# An Antibody Fv Against the Acidic Face of Acyl Carrier Protein

A phenylalanine stood out from a helix of the target, an aromatic ring on a surface crowded with aspartates and glutamates. The target was acyl carrier protein from Lactobacillaceae, which carries growing acyl chains during fatty acid synthesis, and the binder was an antibody Fv. All structures and binding effects described here were inferred by computation, not observed in experiments.

Target sequence: MADKNAIFDKVKEIVVDQSDVKAEDIKMDTNFKEELDLDSLDLFEIIDALEDEYDIEIDSDNDIATVQQLVDYVAGKVEE

Starting Fv: VH: EVTLKESGPALVKPTQTLTLTCTFSGFSLSTSGIGVGWIRQPPGKALEWLANIRRRDRKYRNPSLKNRLTISKDTSKNQVVLTMTNMDPVDTATYYCARLEVFYADVWGQGTMVTVSS VL: DIQMTQSPSSLSASVGDRVTITCLASEDIRKSLAWYQQKPGKAPKLLIYAADNLQSGVPSRFSGSGSGTDYTLTISSLQPEDFATYYCQQAAWGPLTFGGGTKVEIK

Computed backbone of the complex, before any changes:
Amino acid sequence: MADKNAIFDKVKEIVVDQSDVKAEDIKMDTNFKEELDLDSLDLFEIIDALEDEYDIEIDSDNDIATVQQLVDYVAGKVEE
Amino acid sequence: EVTLKESGPALVKPTQTLTLTCTFSGFSLSTSGIGVGWIRQPPGKALEWLANIRRRDRKYRNPSLKNRLTISKDTSKNQVVLTMTNMDPVDTATYYCARLEVFYADVWGQGTMVTVSS
Amino acid sequence: DIQMTQSPSSLSASVGDRVTITCLASEDIRKSLAWYQQKPGKAPKLLIYAADNLQSGVPSRFSGSGSGTDYTLTISSLQPEDFATYYCQQAAWGPLTFGGGTKVEIK
């Protein structure tokens, strides 16, 4: 069973490393575009890092808009 | 030298499924930031992006066509395959595959004309 | 989806003229914009990426500029081989979208 809290911490680490966003501004319900102002290139690099961290694929077709949605998606892929 | 070439039928009947193959050389889809994309152009009209695929099978399909498009790759053959279901005369276009460096199509195939007609 | 509006839709110019083509995005695209050239019966060719970077092998008479929503392609001295249709494309938000094109014709 995937540890969603650990995945959330990793997502937060990657977002902070890849952008000017501060860790305190990242919550599970945070919207990447509307609250963090992350564009397609920012998201591309974040997803690329997560794919490498967990050795998974993350389809860009997903309607992932929030941190929670990304965490849930990654957890689901890790359990496969 | 980077090259891409489209192959598939020139004529498709309405409701049929179109399958197009992009055969490429001179680069690898295992490189971060690199992808193969499909773009179409109806006669005399603007370009429309359809889908792309990257390393680890990461895919993105145009949301307006998502239900009709499937994209896949065979890295052992340097091929990317696009499938588009339920073809209609409005889908008549030249179909291109191209190498994407992140989001920019820096090398294009010659294109293949697909006519959808009874 | 980001809408890209090109103007003019066509223009006529003479060899040696300075030509400008504009592209207006429906929202700020942060210089994530490309310009392509397409000649009849041929595939498009990338000229400019990230708004103002010249692609390798493209003549220096081509330049790109702009920020926010407003972008321009400039041909400083039009040559006979530059008569073509030009397209912009954004890469900042959602699906990749193209402008409607600008046809540059000989006067």
């Amino acid at each position: 069973m995937a540890d969603k809290n650990a995945i959330f911490d990793k997502v937060k680490e990657i977002v902070v490393d890849q952008s000017d966003v501060k860790a305190e501004d990242i919550k599970m319900d945070t919207n990447f575009k509307e609250e963090l102002d992350l564009d397609s290139l920012d998201l591309f690099e974040i997803i690329d890092a997560l794919e490498d961290e967990y050795d998974i694929e993350i389809d860009s077709d997903n309607d992932i808009a929030t941190v929670q949605q990304l965490v849930d998606y990654v957890a689901g892929k890790v359990e496969e | 030298e980077v090259t891409l070439k489209e192959s598939g039928p020139a004529l498709v009947k309405p409701t049929q499924t179109l399958t197009l193959t992009c055969t490429f050389s001179g680069f690898s889809l295992s490189t971060s930031g690199i992808g193969v994309g499909w773009i179409r152009q109806p006669p005399g009209k603007a370009l429309e992006w359809l889908a792309n695929i990257r390393r680890r099978d990461r895919k993105y399909r145009n949301p307006s066509l998502k239900n009709r498009l499937t994209i896949s790759k065979d890295t052992s053959k340097n091929q990317v395959v696009l499938t588009m279901t339920n073809m209609d005369p409005v889908d008549t276009a030249t179909y291109y595959c191209a190498r994407l460096e992140v989001f920019y199509a820096d090398v294009w195939g010659q294109g293949t004309m697909v006519t959808v007609s009874s | 989806d980001i809408q890209m509006t090109q103007s003019p839709s066509s223009l006529s110019a003479s060899v040696g003229d300075r030509v400008t083509i504009t592209c207006l995005a429906s929202e700020d695209i942060r210089k994530s914009l490309a310009w392509y050239q397409q000649k009849p019966g041929k595939a498009p060719k990338l000229l400019i990426y990230a708004a103002d970077n010249l692609q390798s092998g493209v003549p220096s008479r081509f330049s790109g500029s702009g920020s926010g929503t407003d972008y321009t392609l400039t041909i400083s001295s039009l040559q006979p081989e530059d008569f073509a249709t030009y397209y912009c494309q954004q890469a900042a938000w959602g699906p990749l979208t193209f402008g409607g094109g600008t046809k540059v014709e000989i006067k």

Binder residues are marked VH or VL and numbered sequentially along each chain, not by an antibody scheme. Each variant was compared with the current lead, the best design up to that point.

## CDR-H2 and the CDR-L1 edge

The first variant was built from the starting Fv by combining VH R54Y in CDR-H2 with VL E27D in CDR-L1. It was predicted to be the stronger binder. VH R54 had rested against target F44, and the tyrosine did likewise, while the shorter VL D27 gave up the glutamate's salt bridge to target K33. Nearby, VH Y60 reached target F44, VH R58 gained a hydrogen bond to that residue's backbone, and the backbone of VL G94 bonded to target S40. VH K59 lost a backbone hydrogen bond with target S60.

An aromatic partner may have suited the phenylalanine better, but neither substitution was tested alone, so the credit could not be assigned. Both passed into the current lead.

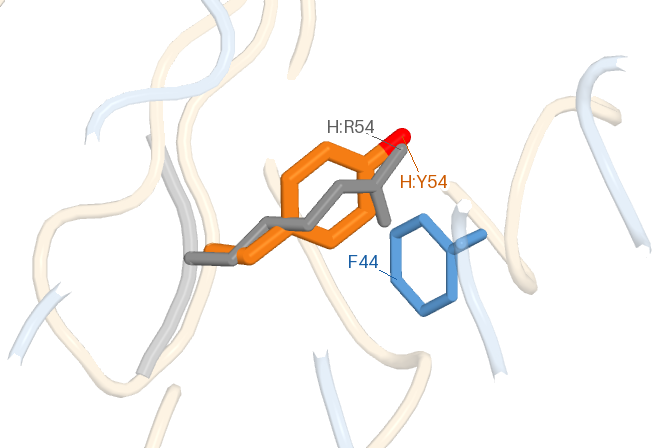
VH R54Y beside target F44, with the old side chain in gray, the new one in orange and the target in blue. Only one of the repeated predictions is pictured each time, with dashes for its possible hydrogen bonds; the description keeps to bonds found in a majority of the models.

Under VH D57N, the modelled interface became stronger. The aspartate in CDR-H2 had held a negative charge close to target E57, whereas the asparagine only grazed that residue. An amide is about the size of a carboxylate but is neutral, so the gain probably came from relieving repulsion. The substitution was carried forward, although VL R30 no longer lay as closely against target D37.

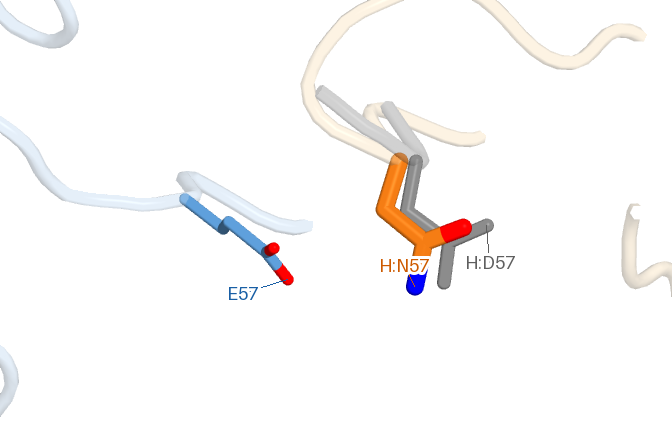
VH D57N beside target E57.

For the variant pairing VH R58G with VH R61K, both in CDR-H2, predicted binding was far worse. VH R58 had stretched across target F44, I47 and D48, bonding to the F44 backbone and forming salt bridges with D48 and E51. Glycine left only faint contact with target E51 and I58. The lysine at VH 61 preserved the packing and salt bridge with target D61, though a backbone hydrogen bond disappeared, and VH N57 settled against target E57. The contacts pointed to the glycine as the costlier change, but this pair alone could not prove it. Neither substitution was kept.

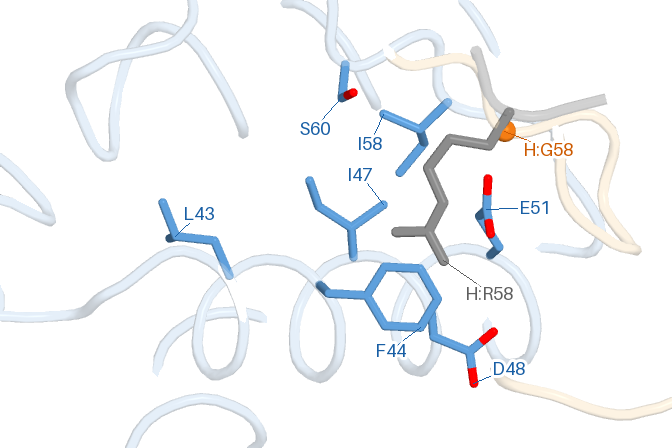
VH R58G, from the paired variant, with target L43, F44, I47, D48, E51, I58 and S60.

With VH R58G alone, the computed grip on the target loosened greatly. The arginine's contacts along the helix vanished again, and in addition VH Y60 parted from target F44 and VH V102 from target L41. This substitution was thus sufficient for a large predicted loss. Arginine offers a long stem for packing and a positive tip for acidic partners; glycine offers neither and may also have made the loop more flexible. The current lead retained VH R58.

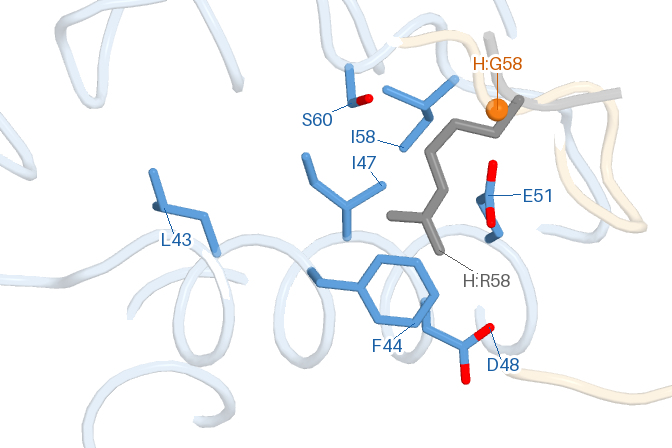
VH R58G alone, with target L43, F44, I47, D48, E51, I58 and S60.

## CDR-L3 at target S40

The VL G94L variant, built from the current lead, was predicted to bind more strongly. Glycine had offered target S40 only a backbone hydrogen bond. Leucine preserved that bond and laid its side chain against the serine. Elsewhere, VH R58 added packing against target E51, and VH F103 recovered a contact with target L41 seen in the starting model. The leucine plausibly filled vacant space and steadied the loop, and it joined the current lead.

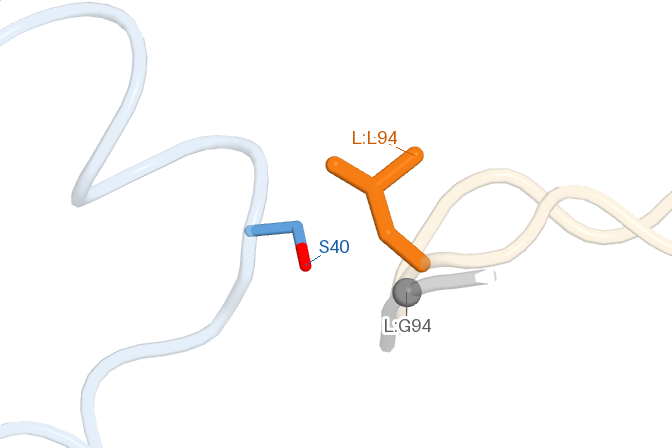
VL G94L beside target S40.

## CDR-H2 between the target's helix and loop

Under VH R58K, the interface was expected to become neither stronger nor weaker. Lysine reproduced the salt bridges to target D48 and E51, the hydrogen bond to the F44 backbone, and the packing against F44, I47 and S60. It lay less closely on the acidic side chains, and VL A92 lost a hydrogen bond to target S40. Set beside the glycine result, this suggested that length and positive charge mattered more here than arginine's particular head group. The arginine stayed.

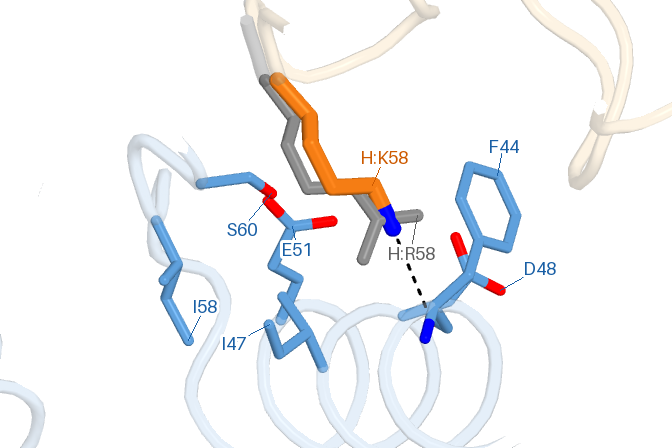
VH R58K with target F44, I47, D48, E51, I58 and S60.

The VH K59M variant bound no differently in the prediction. The lysine had formed backbone-to-backbone hydrogen bonds with target S60 and D61, the S60 bond having reappeared in the current lead. Methionine merely brushed target D59, S60 and D61. The contacts did not explain why losing those bonds cost so little, and the substitution was not adopted.

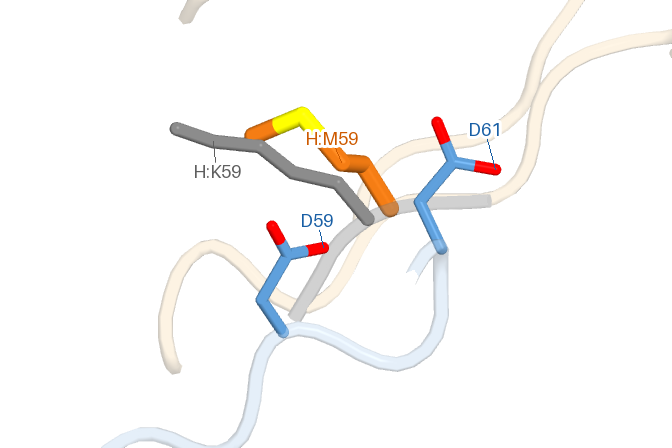
VH K59M with target D59 and D61.

## CDR-L3 near target K33

The modelled grip of the VL W93T variant loosened. Tryptophan had spread across target K33, L38 and D39, whereas threonine scarcely reached K33 and S40. A broad indole ring can cover both a leucine and the hydrocarbon stem of a lysine, and the small, branched threonine was probably unable to span that surface. The current lead kept its tryptophan.

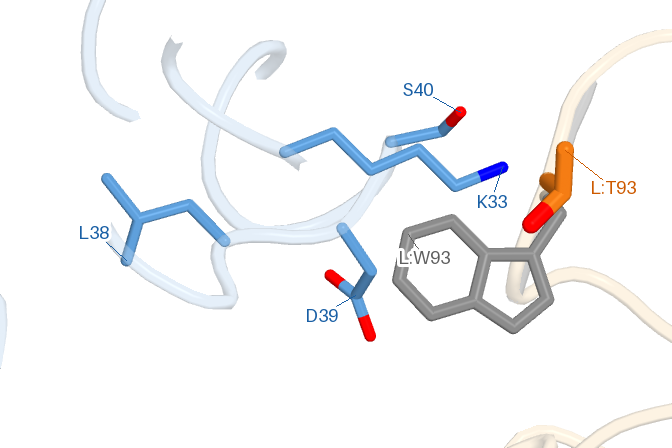
VL W93T with target K33, L38, D39 and S40.

## CDR-H2 near target D61

The VH K59S variant was made from the same lead and was computed to be neither a stronger nor a weaker binder. Serine, like methionine, lost the backbone pairing with target S60 and D61, leaving marginal contact with D59 and D61. Since a long nonpolar residue and a short polar one were both tolerated, the lysine's charge appeared dispensable despite the acids nearby. The current lead was unchanged.

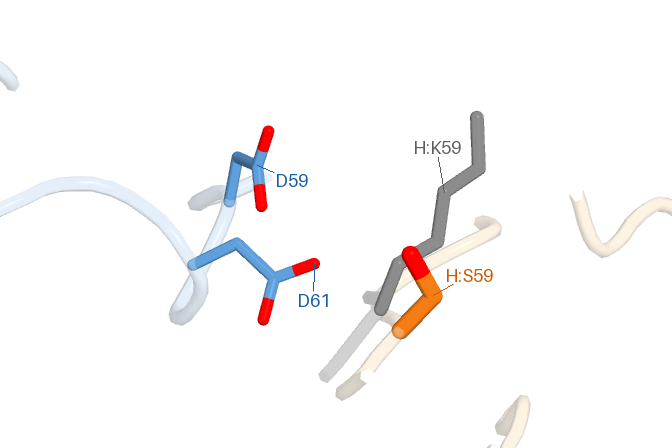
VH K59S with target D59 and D61.

## The VH loops around target L41 and F44

Under VH V102I in CDR-H3, the predicted strength of the interface stayed about the same. Valine had sat against target L41 and F44, and isoleucine met the same partners, while VH K59 lost its backbone bond with target D61. Both side chains are hydrophobic and beta-branched, and the extra carbon apparently found little more to cover. Valine was retained.

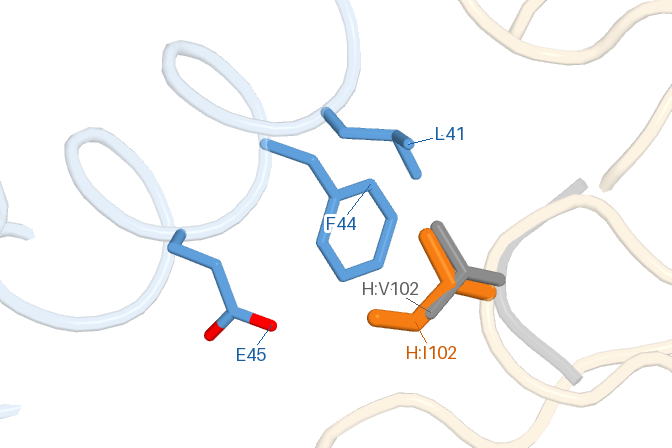
VH V102I with target L41, F44 and E45.

For the VH F103D variant, one position further along CDR-H3, modelled binding was far worse. Phenylalanine had covered target S40, L41 and F44, and aspartate replaced all of this with a hydrogen bond to S40. Packing also lapsed between VH R58 and target E51, VH Y60 and target F44, and VL L94 and target S40. The substitution both stripped a ring from a nonpolar patch and brought negative charge to an acidic protein; either or both could have caused the loss. It was discarded.

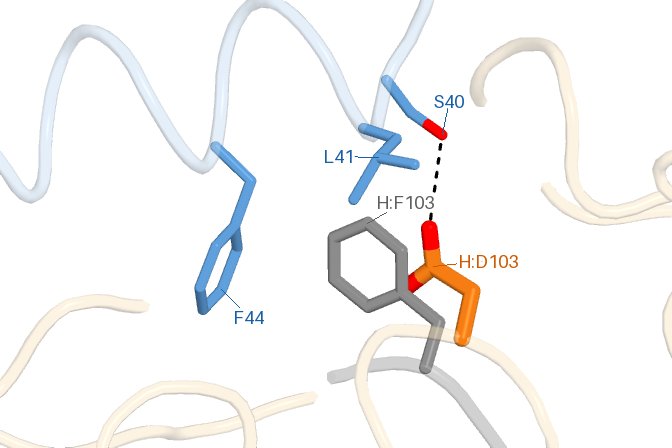
VH F103D with target S40, L41 and F44.

The predicted grip of the VH Y60L variant neither tightened nor loosened. This CDR-H2 tyrosine had leaned on target F44 and S60, while leucine met target N62 instead. VH R58 also lost its salt bridge to target D48 and its packing against D48 and E51. The new contact may have compensated in part, but the contacts did not fully account for the even result. Tyrosine remained in the current lead.

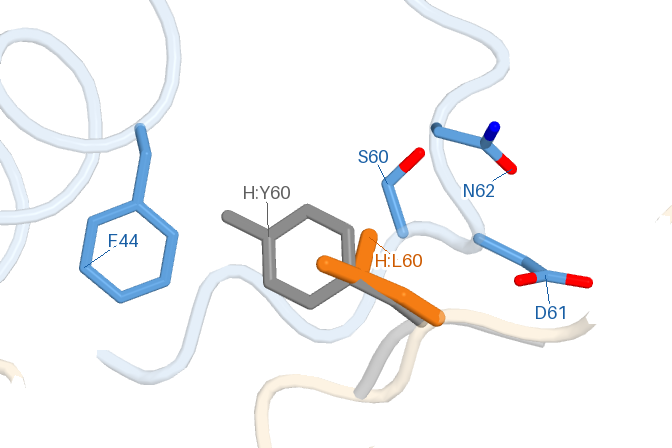
VH Y60L with target F44, S60, D61 and N62.

## CDR-L3 at target D37 and D39

The VL A92R variant was predicted to bind about as strongly as the current lead. Alanine had engaged target S40 through its backbone. Arginine kept the backbone-to-backbone bond, added salt bridges to target D37 and D39, and rested against D39. However, a further hydrogen bond to S40 disappeared, as did the packing of VL W93 on target L38, that of VH R58 on target E51, and the backbone bond of VH K59 with target D61. These losses, together with the cost of drawing charges out of water, may have offset the new salt bridges. The substitution was not kept.

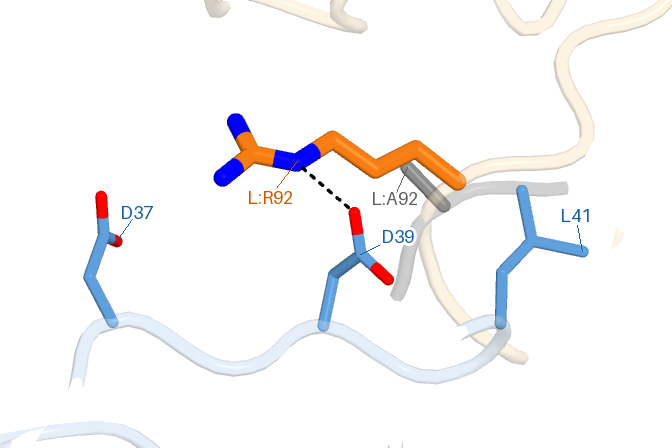
VL A92R with target D37, D39 and L41.

Under VL A92H, the computed interface grew neither stronger nor weaker. Histidine lay against target D39 and hydrogen-bonded to it, while of alanine's bonds to target S40 only the backbone-to-backbone one survived. Alanine, arginine and histidine all shared that bond, which suggested that this position contributed mainly through its main chain. Alanine stayed.

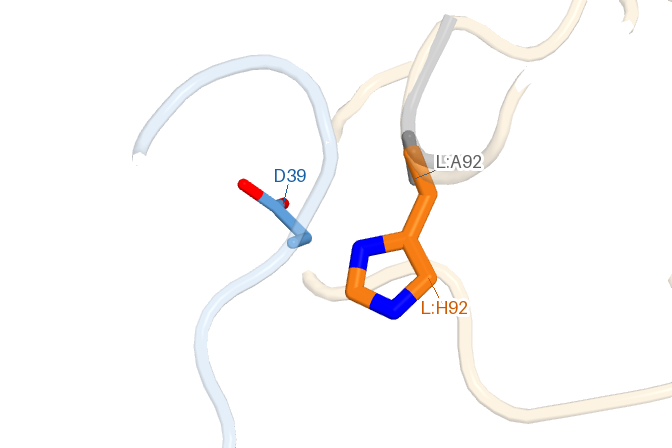
VL A92H beside target D39.

## CDR-H2 and CDR-L3 together

For the variant combining VH Y60P with VL W93P, predicted binding was far worse. The tyrosine's hold on target F44 and S60 gave way to glancing contact with S60 and D61. The tryptophan's coverage of target K33, L38 and D39 was lost, leaving a proline that hardly reached S40. VH K59 also lost its backbone bond with target D61, and VL R30 its salt bridge to target D39.

Proline restricts the backbone and has no amide hydrogen to donate, so it may have distorted either loop. The earlier threonine result made removal of the tryptophan a likely contributor, but neither proline was tested alone. Both were set aside.

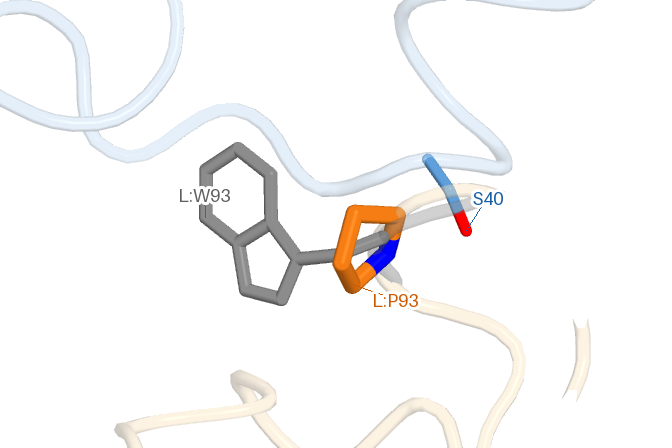
VL W93P beside target S40, with the old binder laid onto the new pose.

## The assembled interface

The best design overall carried VH R54Y, VH D57N, VL E27D and VL G94L. It was predicted to bind far better than the starting Fv, and its interface was modelled with confidence.

Final Fv: VH: EVTLKESGPALVKPTQTLTLTCTFSGFSLSTSGIGVGWIRQPPGKALEWLANIYRRNRKYRNPSLKNRLTISKDTSKNQVVLTMTNMDPVDTATYYCARLEVFYADVWGQGTMVTVSS VL: DIQMTQSPSSLSASVGDRVTITCLASDDIRKSLAWYQQKPGKAPKLLIYAADNLQSGVPSRFSGSGSGTDYTLTISSLQPEDFATYYCQQAAWLPLTFGGGTKVEIK

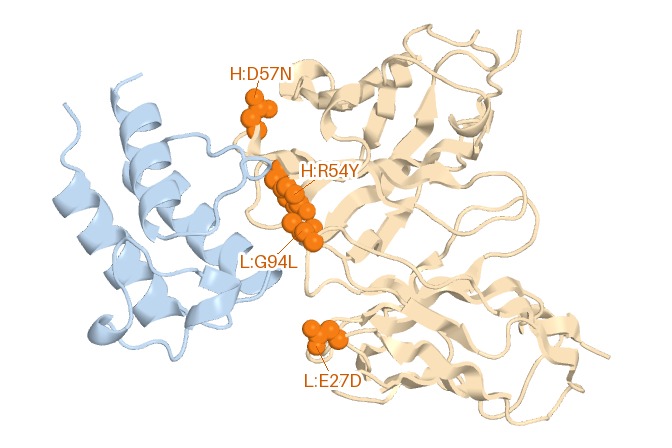
The whole final complex, with the target in pale blue, the binder in pale orange and the side chains that differ from the start as orange spheres.

The predictions favored a binder that covered the nonpolar patch at target L41 and F44 and met the surrounding acids with positive charge. The clearest preferences were for a long, positive side chain at VH 58, either arginine or lysine, and for large aromatic residues at VH 103 and VL 93. Leucine was preferred to glycine at VL 94, and neutral asparagine to aspartate at VH 57. Tyrosine at VH 54 was favored only as part of a pair with VL D27. VH R55, R56 and R61 and VL R30 supplied further salt bridges, though none was varied on its own.

VH 59, VH 102 and VL 92 tolerated the alternatives tried, and VH 60 accepted leucine, but added contacts did not by themselves improve predicted binding. The changes to avoid, according to the models, were glycine at VH 58, a small residue at VL 93, paired prolines at VH 60 and VL 93, and negative charge beside target E57 or over the patch around target F44.